# Designing a nanobody against RsmD

The target is the 16S rRNA (guanine(966)-N(2))-methyltransferase RsmD from Chloroflexota.

Target sequence: MRVVGGIARGRKLAPPAIGGARPTSALVRGAIFNVLGFENVEGRRIIDLYAGVGSLGVEGISRGAHWVDFVEKDPKQCAVIRANLKSTGLAGRSRVYCMTAERALEVLEGPYNLVLMDPPYKMKDLSSVLTVIGETKMLEADGMVVVGHSKHSDLSDTYGSLLRFDSRRYGDSMVEFYQGTKIV

Starting nanobody, numbered sequentially along the chain: EVQLVESGGGLVQAGDSLRLSCTASGRTSSTYFTAWFRQAPGKEREFVSVIVLRVGRTDYADSVRGRFSISADSAKNTVYLQMNSLKPEDTAVYYCAVSRFFRAVVLGNRGPKVHWGQGTQVTVSS

All structures and binding changes here are a model's predictions for each variant, not measurements.

## The CDR3 and CDR1 loops

Q: Which better describes the R103G design in CDR3: a stronger binder than the start, or a weaker one?

A: Neither; it is predicted to bind about equally. Binder R103 forms a salt bridge with target D142, hydrogen-bonds to the K182 backbone and lies along T181 to I183. Glycine gives all this up, and binder V55 loses target F165, so these contacts appear dispensable. The start remains the working design.

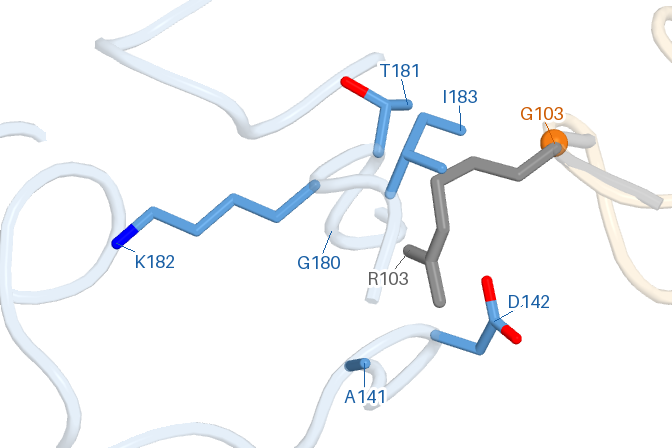
R103G near target D142, T181, K182 and I183, with the old side chain gray, the new one orange and target residues blue. Throughout, dashed lines are the polar contacts of just the one model drawn; only those that persist from model to model count as bonds in the text.

Q: How does Y32V in CDR1 affect affinity for the target?

A: It has no discernible effect on predicted affinity. Binder Y32 hydrogen-bonds to the backbone of target V35 and L36 and rests against M144 and F165. Valine keeps only the F165 contact, which seems sufficient in this setting. The working design retains Y32.

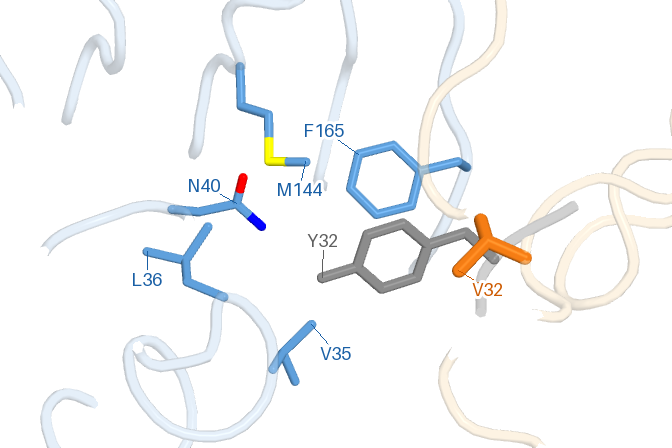
Y32V beside target V35, L36, M144 and F165.

Q: What is your best estimate: does F102R in CDR3 strengthen, weaken or preserve binding?

A: It greatly weakens binding, by this prediction. Binder F102 sits against target L163 and T181, with a backbone hydrogen bond to Q179. With arginine, the nanobody cannot be placed reliably. A charged side chain is probably a poor partner for this largely nonpolar patch. F102 stays.

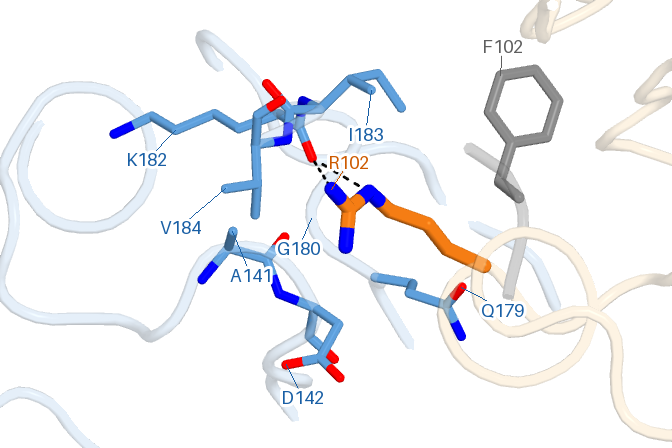
F102R with target D142, Q179, K182 and I183.

Q: Is the Y32M design a stronger or a weaker binder than the working design?

A: A weaker one, as modelled. Methionine touches target L163 and F165 but lacks tyrosine's hydrogen bonds to V35 and L36, and the nanobody docks differently. Valine loses those bonds without penalty, so their loss alone does not explain the result. Y32 stays.

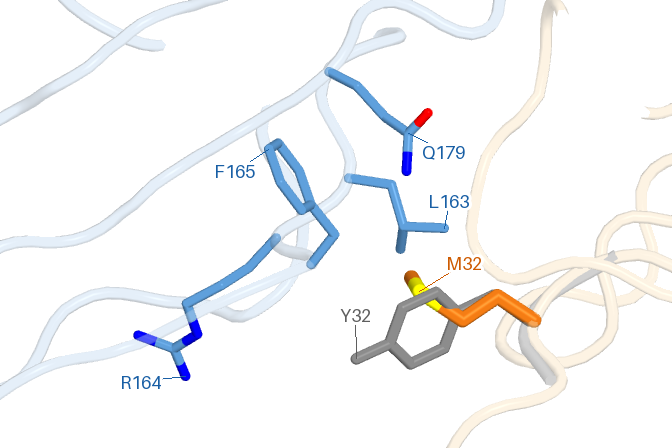
Y32M near target L163, F165 and Q179, with the old binder laid onto the new pose.

Q: What does F33G in CDR1 do to affinity?

A: Predicted affinity decreases. The ring of binder F33 lies against target F165 and Q179, both on strands. Glycine makes no lasting contact, and the nanobody shifts, suggesting that the ring helps seat it. The replacement is dropped.

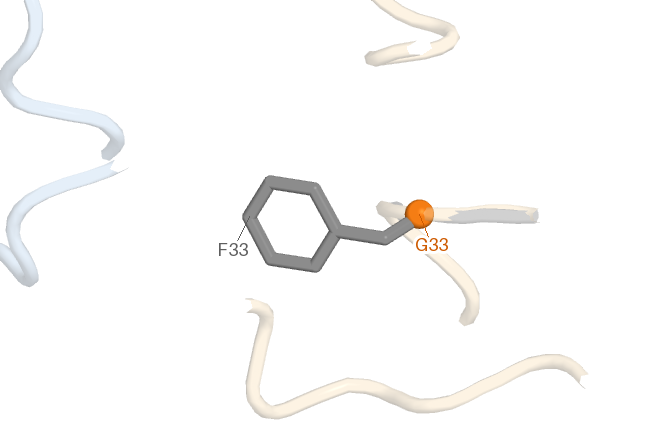
F33G, with the old binder laid onto the new pose and no target residue close enough to draw.

## CDR2 and the flank of CDR1

Q: Would you expect R57T in CDR2 to strengthen, weaken or preserve binding?

A: It strengthens binding, by this prediction. Binder R57 leans on target L163, whereas threonine only grazes L163 and the loop residue D157. A short polar side chain may be easier to accommodate than a long, flexible one, but these faint contacts do not explain the gain. R57T enters the working design.

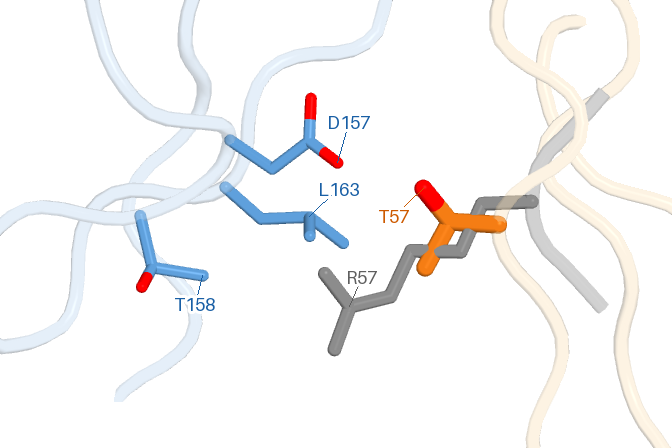
R57T beside target D157, T158 and L163.

Q: Does R27H in CDR1 make a stronger binder than the working design, or a weaker one?

A: Neither; predicted binding is about the same. Neither arginine nor histidine engages the target consistently from here, which probably explains why the change in size and charge matters little. R27 stays.

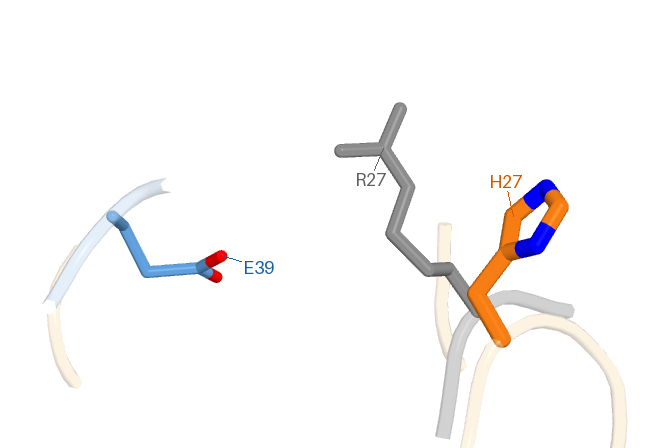
R27H with target E39.

## CDR3 beside the target's helices

Q: What effect does F101Y have on affinity?

A: None is discernible in the prediction. Either ring rests on target D142, and the added hydroxyl finds no partner on the target. Nearby, binder R100 trades its hydrogen bond to target N40 for one to the L36 backbone and moves away from R44, while binder V55 loses target D166. F101 stays.

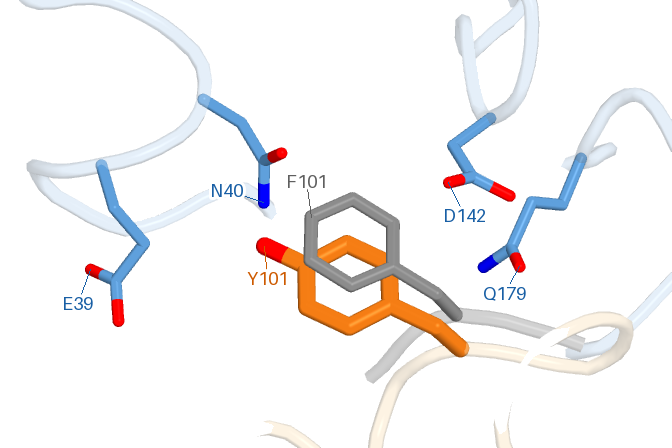
F101Y near target E39, N40, D142 and Q179.

Q: By your best estimate, does R100Y strengthen, weaken or preserve binding?

A: It is predicted to strengthen binding. Binder R100 touches target E39 and hydrogen-bonds to N40, but sits near the like charge of R44. Tyrosine keeps the backbone hydrogen bond to target Q179, lays its ring against M144 and F165, and bonds to the V35 backbone. Covering nonpolar surface and relieving repulsion may both help.

The neighbours adjust too: binder Y32 gives up target V35 and hydrogen-bonds to D166, and binder F101 gains contact with target N40. The working design now carries R57T/R100Y.

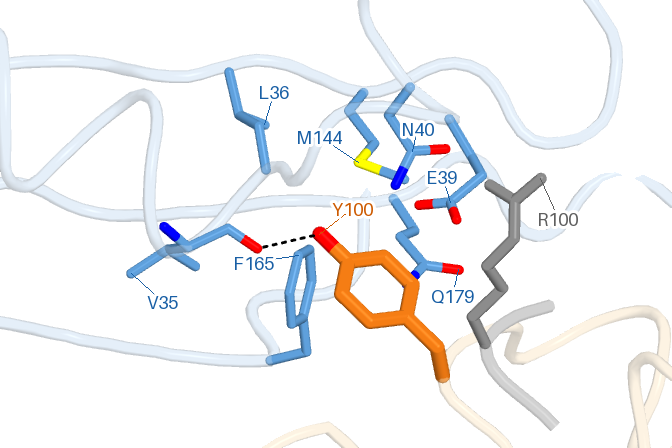
R100Y among target V35, E39, N40, M144, F165 and Q179.

## Along the target strand from L163 to D166

Q: Which describes the Y32R design: stronger or weaker than the working design?

A: A much weaker binder, as modelled. Binder Y32 now lies against target F165 and D166, hydrogen-bonding to D166 and R168. Arginine forms no salt bridge with D166; it keeps F165 and reaches for the V35 backbone. Binder Y100 also loses target F165, suggesting that arginine disturbs its fit. Y32 stays.

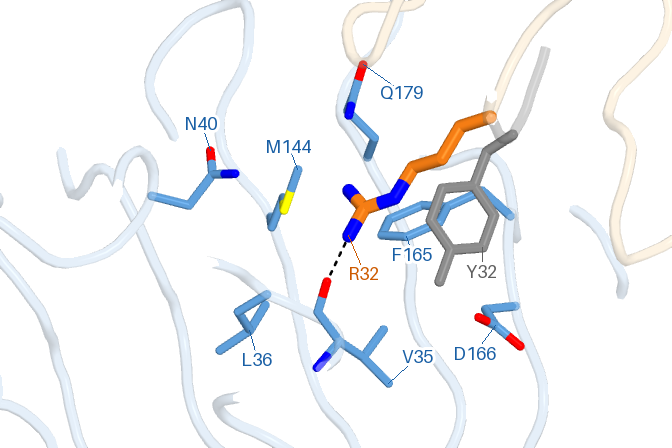
Y32R near target V35, L36, F165 and D166.

Q: How does affinity respond to V52R in CDR2?

A: Predicted affinity falls sharply. Binder V52 nestles against the hydrophobic target residues L163 and F165. The arginine design has no dependable docked arrangement, plausibly because a long, charged side chain cannot be buried there. V52 stays.

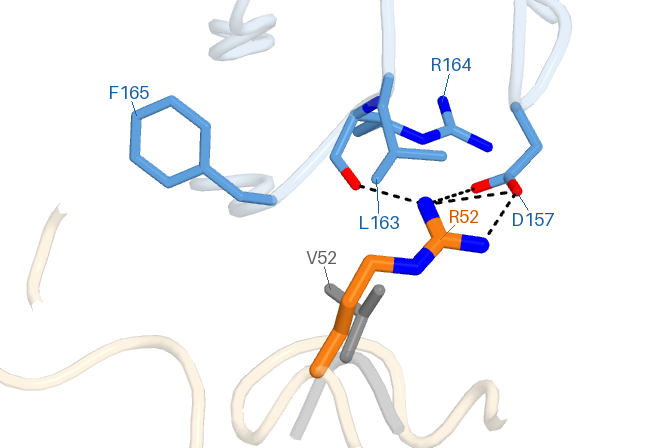
V52R with target D157, L163, R164 and F165.

Q: Is Y32F likely to strengthen, weaken or preserve binding?

A: It weakens binding, by this prediction. Phenylalanine keeps the ring contacts with target F165 and D166 but cannot hydrogen-bond to D166 or R168, and binder Y100 again loses target F165. The replacement removes only the hydroxyl, so that group appears to matter once Y100 is present. Y32 stays.

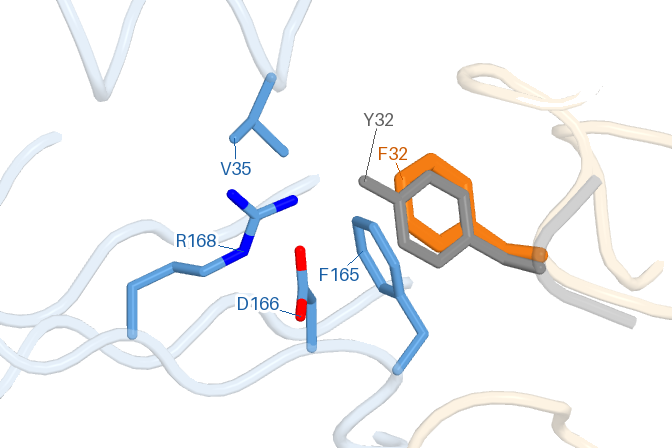
Y32F beside target V35, F165, D166 and R168.

Q: Is the F102Y design in CDR3 a stronger binder than the working design, or a weaker one?

A: A stronger one, as modelled. Like phenylalanine, tyrosine sits against target L163 and T181 and makes the backbone hydrogen bond to Q179. Unlike arginine, it preserves the aromatic fit, although the unchanged contacts leave the improvement unexplained. The working design becomes R57T/R100Y/F102Y.

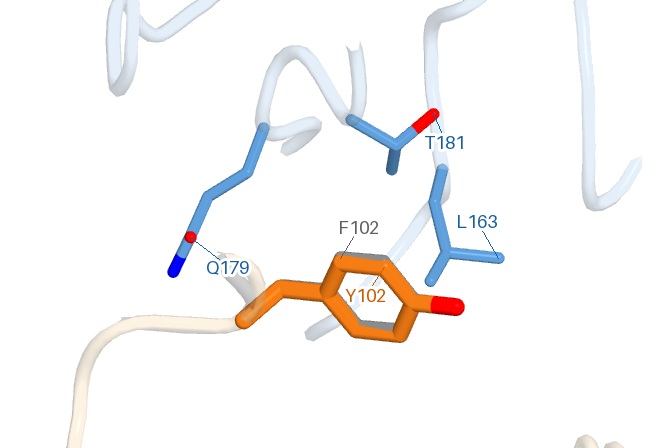
F102Y with target L163, Q179 and T181.

Q: What is the effect of V55I in CDR2 on affinity?

A: Predicted affinity is essentially unchanged. Binder V55 touches target R164 and F165, and the larger isoleucine also reaches D166. Elsewhere, binder F101 loses target D142. There seems to be room for the extra carbon but little to gain from it. V55 stays.

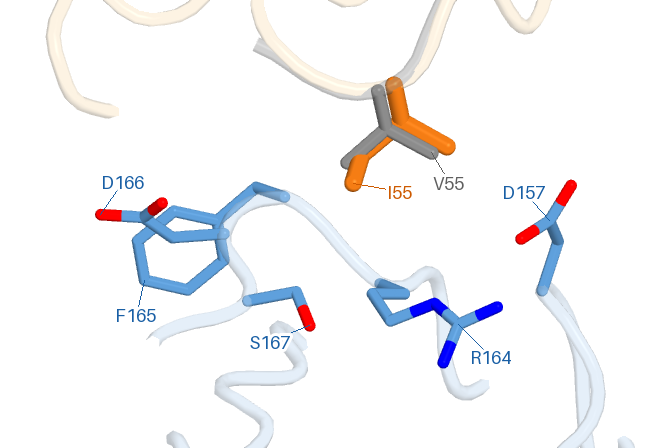
V55I along target R164, F165 and D166.

Q: What is your estimate for V52P: is binding strengthened, weakened or preserved?

A: Weakened, by this prediction. Proline gives up valine's contact with target F165, and binder T57 loses the hydrogen bond it makes to target D157 in the working design. Binder F33 and V55 gain contacts, apparently without compensating. Proline's constrained backbone may reshape CDR2. V52 stays.

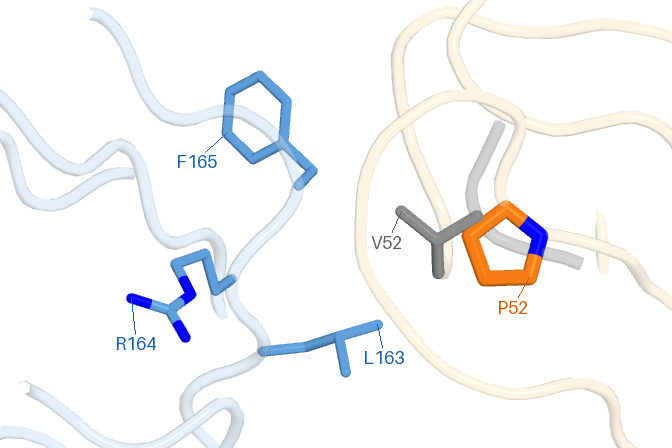
V52P near target L163, R164 and F165.

## Around target F165 and Q179

Q: Does Y100D in CDR3 give a stronger or a weaker binder than the working design?

A: A weaker one, as modelled. Aspartate retains only the backbone hydrogen bond to target Q179. Tyrosine's contacts with M144 and F165 and its bonds to V35 and N40 disappear, and binder F101 loses target N40 and M144. A short, charged side chain seems unable to fill this partly hydrophobic site. Y100 stays.

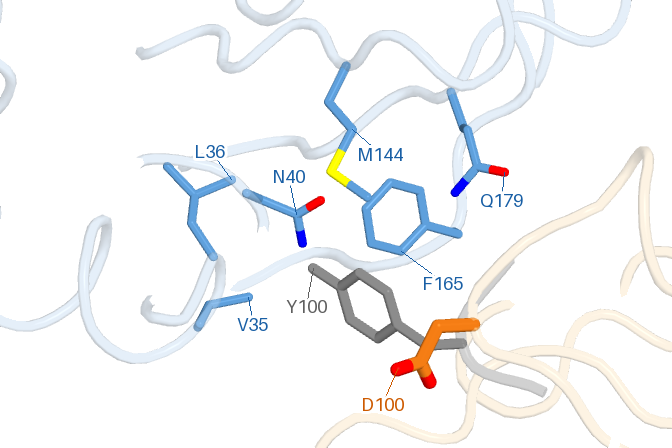
Y100D among target V35, N40, M144, F165 and Q179.

Q: How does F33Y in CDR1 affect affinity?

A: Predicted affinity drops greatly. The ring still meets target F165 and Q179, and tyrosine even adds a hydrogen bond to Q179. However, binder Y32 leaves target D166 for V35 and M144, and binder T57 loses its bond to target D157. Accommodating the hydroxyl may cost more than it returns, even with a new salt bridge from binder R27 to target E39. F33 stays.

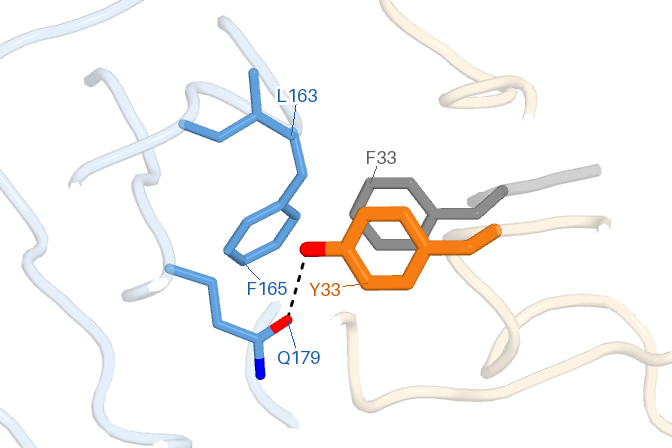
F33Y beside target L163, F165 and Q179.

Q: With R57T/R100Y/F102Y in place, would Y32M strengthen, weaken or preserve binding?

A: It greatly weakens binding, by this prediction. Methionine keeps target F165 but loses tyrosine's contact and hydrogen bond with D166. New contacts from binder V55 to target D166 and binder Y100 to target N40 do not appear to offset this. The penalty is larger than in the starting nanobody, suggesting that the interface now relies more on Y32, which stays.

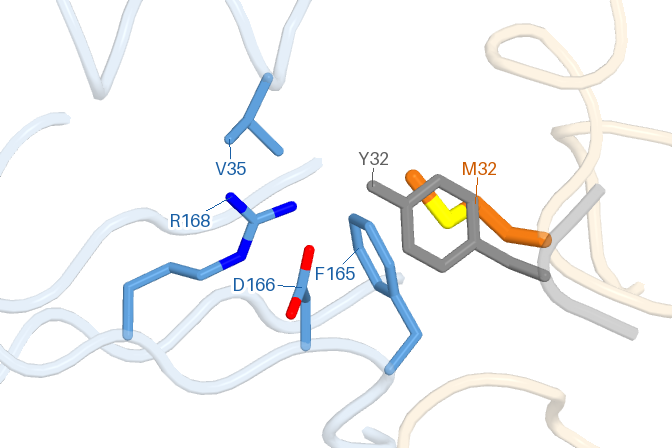
Y32M near target V35, F165, D166 and R168.

## The whole interface

The best design overall carries R57T/R100Y/F102Y. It is predicted to bind far better than the start, and its interface is modelled with confidence.

Final sequence: EVQLVESGGGLVQAGDSLRLSCTASGRTSSTYFTAWFRQAPGKEREFVSVIVLRVGTTDYADSVRGRFSISADSAKNTVYLQMNSLKPEDTAVYYCAVSYFYRAVVLGNRGPKVHWGQGTQVTVSS

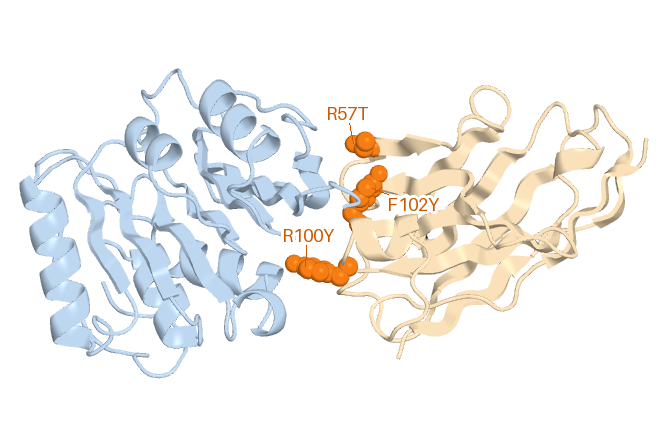
The final complex, with the target pale blue, the binder pale orange and the side chains that differ from the start as orange spheres.

The predictions favor a binder that covers target F165 and the nearby L163 and M144 with aromatic and compact hydrophobic side chains, with hydrogen bonds around the rim. Binder positions 32, 33, 52, 100 and 102 appear to carry the interface. Tyrosine is preferred at 100, spanning the target's helical and strand residues, and at 102, against target L163 and T181. With Y100 present, position 32 also favors tyrosine, bonded to target D166. Position 33 does best with phenylalanine and 52 with valine.

At the binder's edges, the predictions favor threonine over arginine at 57 and are indifferent to the replacements tried at 27, 55, 101 and 103. They argue against arginine at 32, 52, 100 or 102, aspartate at 100, methionine or phenylalanine at 32, proline at 52, and glycine or tyrosine at 33. Hydroxyl groups need judging site by site: the same replacement of phenylalanine by tyrosine improves predicted binding at 102, changes little at 101 and greatly weakens it at 33.